# Side-chain changes in a minibinder against a PepSY domain-containing protein

The target is a PepSY domain-containing protein from Thermotogota.

Target sequence: MLLLLALMSTYSLSLVREASIVLHLRLENTLKYITVESALKVLAFSRDHQKPVELELNGYLLKTYKDGNKWYIKIEKDGIREIYSE

Starting binder sequence: NPEEPSNARARPTIEFIEWLLDQGDARSVLIAALVLTALIRKRIEEGVENPEVERRIARLAPRVTRDMRRAAAEAQ

Structure prediction before any mutation:
């Protein structure tokens, strides 16, 4: 636990400036857009590596799964879910 | 050999972060940073710790920091 707490305190602070710079180059840098973009990348990763991923980001649960020969991503917050595929 | 679900979920997430860093573009690196931050936060909140998983996370943090600094510099 001490390692994770130390990483969180030093790591988070070191990234704030850089993240702010990168975000200023995009017109659509809302929390919603980055969450959707992240979800699409998780889906691509899972499809390419045939590996399911479950993670939380910005209060959303992002979970990929395979059903038949296609990969899907579920994006869920507060009991409301959306499912996408490619 | 059952494993704590939080540790089992962490390994594919770590691999996804690594894959994003391998892409190398600013958006992928940004997303890697956000996902790593969320992963660390979630594990602290759940009170979970696994030496193998936490060591992998500790190795990722400086890699993400370096790549974010590069991405920010290139954006200017």
């Amino acid at each position: 636990m001490l390692l994770l707490l130390a990483l969180m305190s030093t790591y988070s602070l070191s990234l704030v400036r850089e993240a702010s710079i990168v975000l200023h180059l995009r017109l659509e840098n809302t929390l919603k857009y980055i969450t959707v973009e992240s979800a699409l990348k998780v889906l691509a990763f899972s499809r390419d590596h045939q590996k399911p991923v479950e993670l939380e980001l910005n209060g959303y649960l992002l979970k990929t799964y395979k059903d038949g020969n296609k990969w899907y991503i579920k994006i869920e917050k507060d009991g409301i879910r959306e499912i996408y595929s490619e | 050999n059952p494993e704590e679900p939080s540790n089992a979920r962490a390994r594919p997430t770590i691999e996804f972060i690594e894959w994003l860093l391998d892409q190398g573009d600013a958006r992928s690196v940004l997303i890697a940073a956000l996902v790593l931050t969320a992963l660390i936060r979630k594990r602290i909140e759940e009170g979970v710790e696994n030496p193998e998983v936490e060591r992998r996370i500790a190795r990722l943090a400086p890699r993400v920091t370096r790549d974010m600094r590069r991405a920010a510099a290139e954006a200017q």

Every structure and every effect on binding described here comes from computation, not from experiment.

1. If I31M is engineered into the starting binder, the target is predicted to find it a looser partner. In the binder's second helix, I31 nestles among target I34, E37, S38 and K41. Methionine loses target I34 while keeping the rest, which suggests that a compact, branched side chain fits here better than a long, flexible one. The change is dropped.

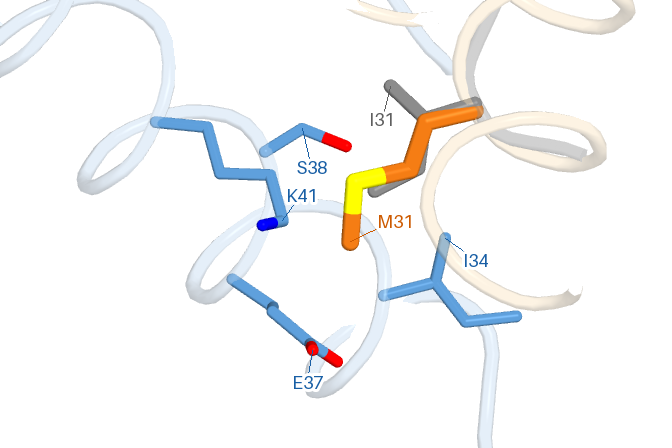
I31M beside target I34, E37, S38 and K41, with the old side chain gray, the new one orange and the target's residues blue. In every panel, a dashed line is a polar contact in that particular model; the description keeps to bonds found in a majority of the models.

2. The modelled complex between the target and the V35M/A72N variant is less tight than the starting complex. In the second helix, binder V35 rests against target L57, whereas methionine only grazes target L55 and L57. In the third, asparagine replaces the packing of A72 against target E18 and I21 with a hydrogen bond to E18. Elsewhere, binder R9 gains salt bridges to target E54 and E56, while binder E15 loses its bridge to target K51. Poorer nonpolar packing may be the cost, but neither change can be blamed alone. Both are dropped.

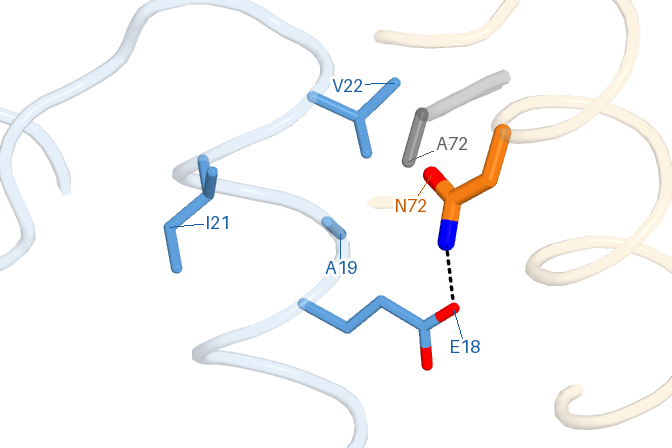
A72N with target E18, A19, I21 and V22.

3. E49S likely makes the binder neither tighter nor looser, according to the prediction. E49, in a binder loop, lies against target M1 and hydrogen-bonds to its backbone. The shorter serine scarcely reaches M1, so those contacts seem to contribute little. The starting binder remains the best design so far.

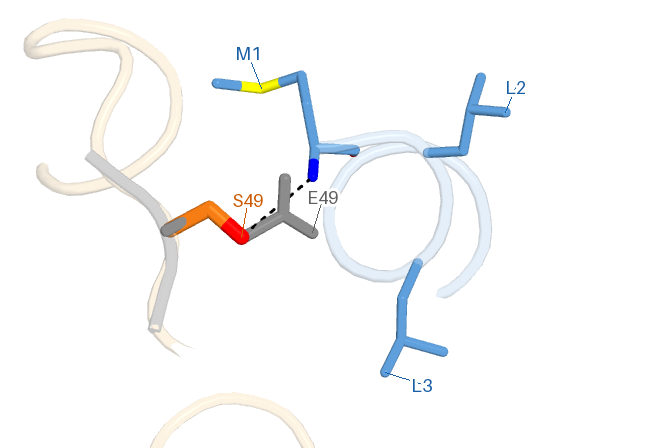
E49S with target M1, L2 and L3.

4. With F16W built in, the binder is expected to be a far looser partner for the target. F16 projects from the binder's first helix into a patch formed by target K41, V42, F45 and L55. With tryptophan there, the binder cannot be placed reliably, so its new contacts are unknown. A reasonable inference is that the patch accommodates a phenyl ring but not the larger indole. F16 stays.

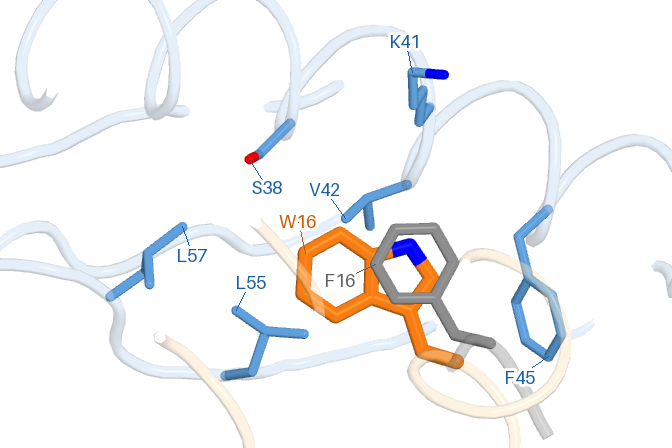
F16W with target S38, K41, V42, F45, L55 and L57.

5. The A72M variant is computed to bind the target about as tightly as the best design so far. Methionine keeps this third-helix position against target E18 and exchanges target I21 for A19 and V22. Binder Q76 also reaches target V22, but other binder residues lose contacts with target Y11 and E18. The extra bulk appears to rearrange the packing without improving it, and the change is not kept.

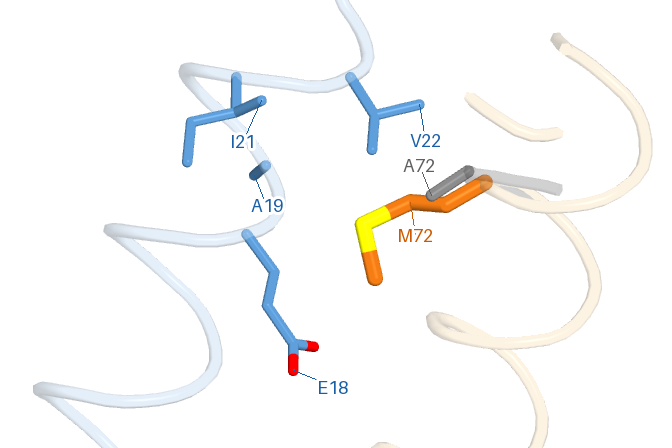
A72M with target E18, A19, I21 and V22.

6. R41S leaves the binder's predicted affinity about where it was. In the second helix, R41 leans on target M8, while serine makes no lasting contact with the target. The contact with M8 therefore looks dispensable. The starting design is retained.

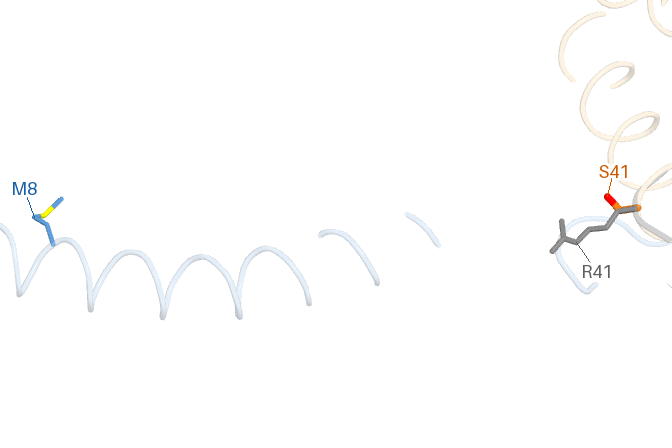
R41S with target M8.

7. If T13I/L30F is introduced, the target is predicted to find the binder a tighter partner. In the first helix, isoleucine meets target L55 as threonine did, but offers it a wholly nonpolar side chain. In the second, phenylalanine keeps the leucine's contacts with target V22 and L23 and extends to I34. Target L55 also gains binder V35 as a neighbour and loses binder F16. Better hydrophobic matching is plausible at either site, and the credit cannot be divided. Both changes are carried forward.

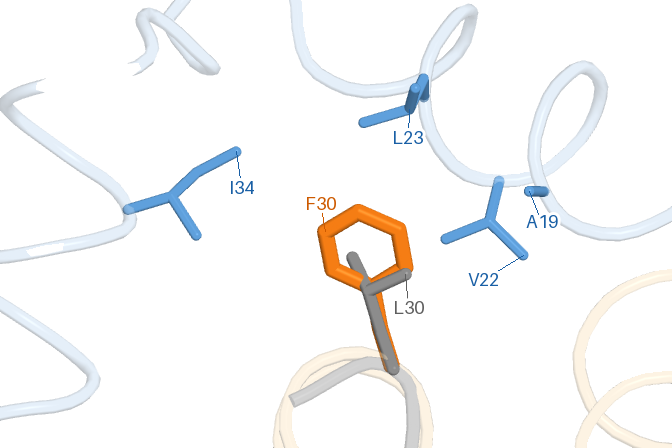
L30F with target A19, V22, L23 and I34.

8. The complex with the K42H/G47V variant is modelled as about as tight as that of the best design so far. Histidine gives up the salt bridge from K42, in the binder's second helix, to target E56. In the following loop, G47 only brushes target M1, and valine finds no stable contact. The bridge seems to be worth little, unless the two changes offset each other. Neither is kept.

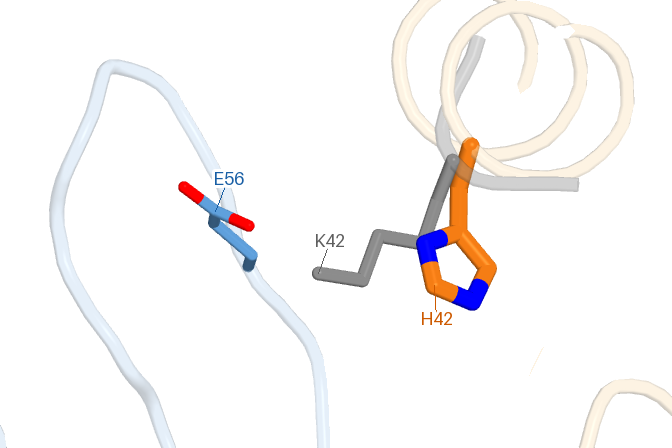
K42H with target E56.

9. I40V is predicted to make the binder tighter than the best design so far. In the second helix, I40 touches target M8 and Y11. Valine, shorter by a carbon, holds neither contact, and binder A72 also parts from target E18. These losses do not explain the gain, though they suggest that this stretch of the target is not essential to the interface. I40V is carried forward.

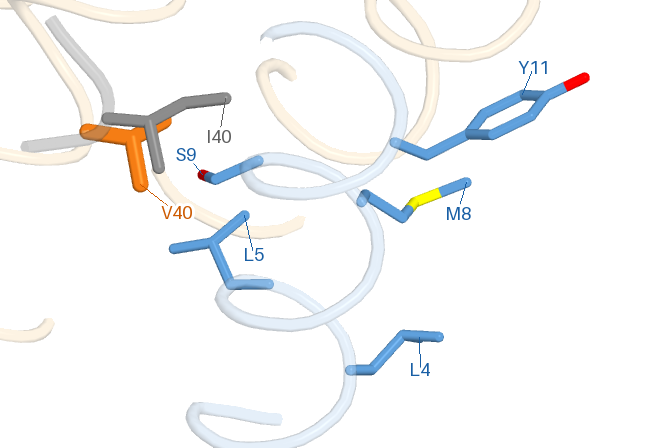
I40V with target L4, L5, M8, S9 and Y11.

10. Once L20E is added, the target is expected to find the binder a looser partner. L20, in the first helix, lies along target K41. Glutamate keeps that contact and adds a salt bridge. Other contacts appear too, including a hydrogen bond from binder S28 to target K41, but binder I31 loses target I34, as happened in step 1. Lysine has a long hydrocarbon stem, and covering it with leucine may be worth more than an ion pair that requires a carboxylate to shed water. L20 stays.

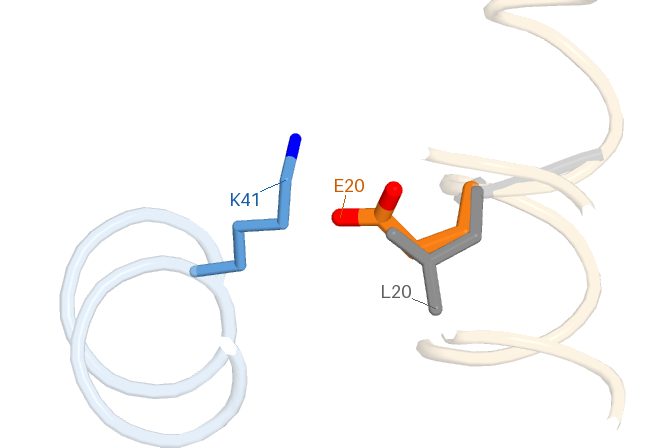
L20E with target K41, the old binder laid onto the new pose.

11. The E45R/R69A variant forms a tighter computed complex with the target than the best design so far does. In the binder's second helix, E45 has no persistent target contact, whereas arginine forms a salt bridge with target E56. At position 69, in the third helix, neither arginine nor alanine engages the target in this design. Replacing a negative charge with a positive one near target E56 is an appealing explanation, but neither change is tested alone. Both are carried forward.

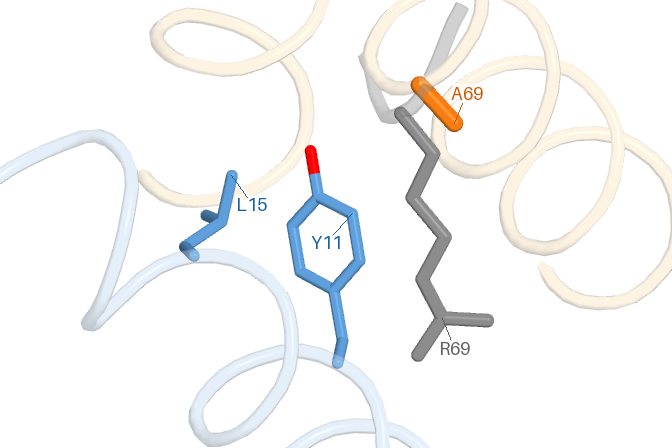
R69A with target Y11 and L15.

12. L36Y/R43W likely loosens the binder's modelled hold on the target. Neither second-helix position contacts the target consistently, before or after. The binder nevertheless shifts, so that its E15 no longer rests on target K51 and its K42 loses the bridge to target E56. The bulky rings may act indirectly, perhaps by disturbing how the binder's own helices fit together. Both changes are dropped.

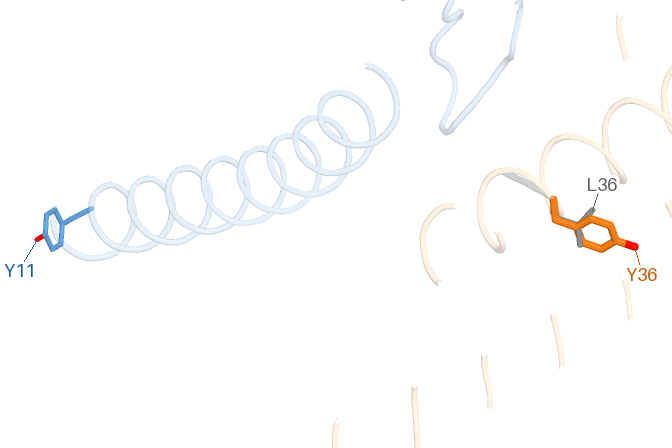
L36Y with target Y11.

13. If A72L is engineered in, the target is predicted to find the binder an essentially unchanged partner. This third-helix position has by now lost its hold on the target, and leucine does not restore it. As with methionine in step 5, added nonpolar bulk brings no evident benefit. A72 stays.

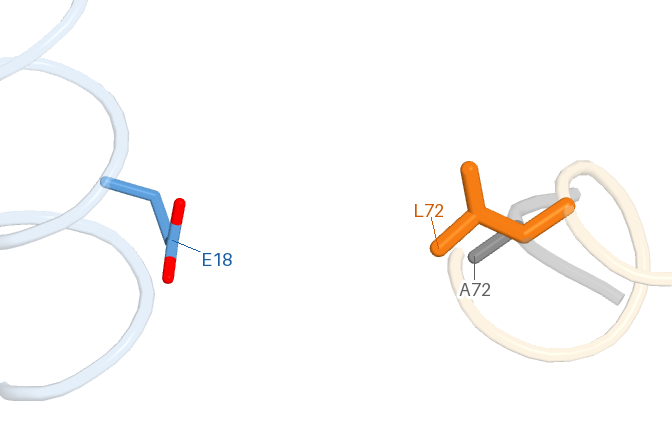
A72L with target E18.

14. The complex between the target and the Q23L variant is expected to be about as tight as that of the best design so far. Neither glutamine nor leucine at this first-helix position engages the target, which probably explains the indifference. The change is not kept.

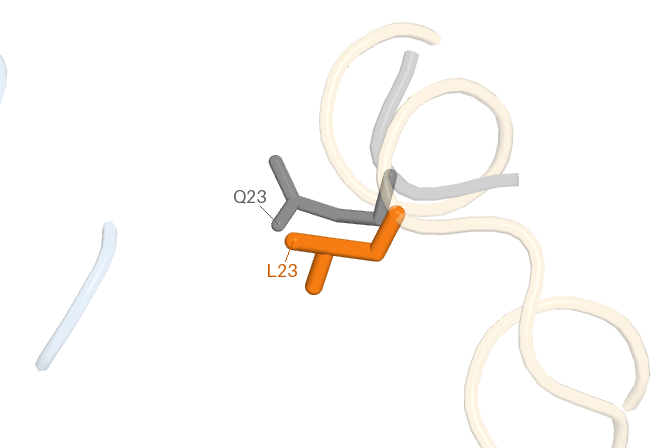
Q23L, with no target residue close enough to be drawn.

15. L36V/K42V makes the binder neither clearly tighter nor clearly looser in the prediction. Binder position 36 remains out of regular contact with the target. Farther along the second helix, V42 touches target E56 but cannot form the lysine's salt bridge, and binder A38 gains a contact with target L57. Together with step 8, this suggests that the charge at position 42 is optional. Neither change is kept.

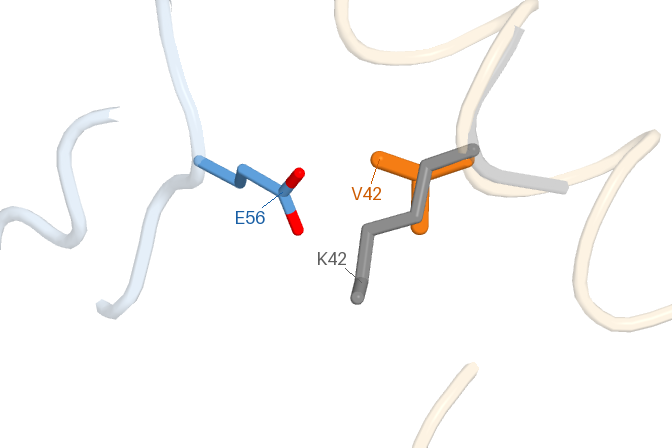
K42V with target E56.

16. With A33S in place, the target is predicted to find the binder a tighter partner. Neither alanine nor serine at this second-helix position makes a sustained target contact in this design, so the contacts leave the improvement unexplained. The change is kept.

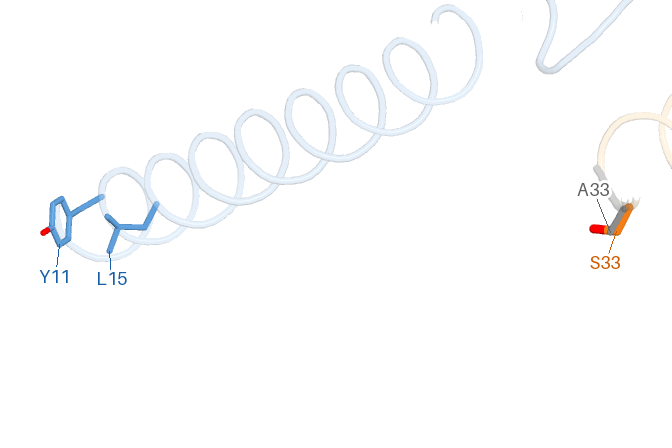
A33S with target Y11 and L15.

The best design overall carries T13I/L30F/A33S/I40V/E45R/R69A. It is predicted to bind far more tightly than the starting binder, and its interface is modelled with confidence.

Final binder sequence: NPEEPSNARARPIIEFIEWLLDQGDARSVFIASLVLTALVRKRIREGVENPEVERRIARLAPRVTRDMARAAAEAQ

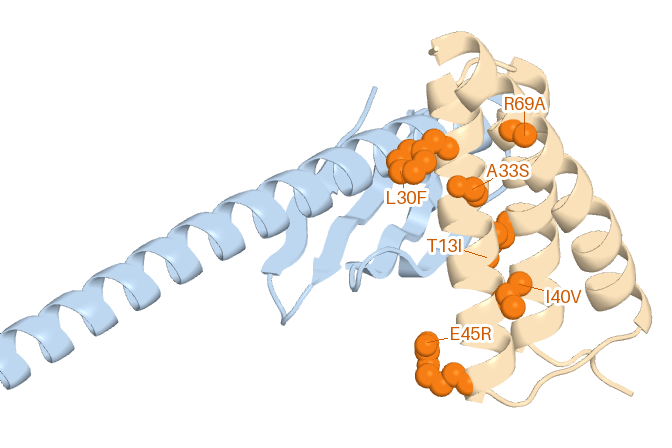
The whole final complex, with the target pale blue, the binder pale orange and the side chains that differ from the start shown as orange spheres.

The predictions favor a binder that uses its first two helices to cover the target's helical surface from E37 to H49 and the strand bearing E54, L55 and E56. The starting design's contacts with target M1 through L25 do not persist in the final interface.

At the centre, they favor nonpolar side chains of well-matched size. Binder F16 sits against target K41, V42 and F45, with binder W19 alongside on target K41, F45 and H49. Binder L20 covers target K41, and the branched binder I31 meets target E37, S38 and K41. Binder I13 and V35 share target L55.

Around this centre, the favored design pairs opposite charges: binder E15 with target K51, binder R27 with target E37, and binder R45 and the apparently replaceable K42 with target E56. Binder R9 lies against target E54. Binder R9, E15, W19 and R27 are never varied, so their roles rest on the modelled structure alone. The predictions also favor the small S33 and V40 in the binder, for reasons the contacts do not reveal. Binder F30 and A69 each arrive in a successful pair, but neither has a stable target contact in the final complex.

The predictions disfavor tryptophan at binder position 16 most strongly. They also count against methionine at 31 and against glutamate at 20, despite its salt bridge, and against V35M/A72N and L36Y/R43W as pairs.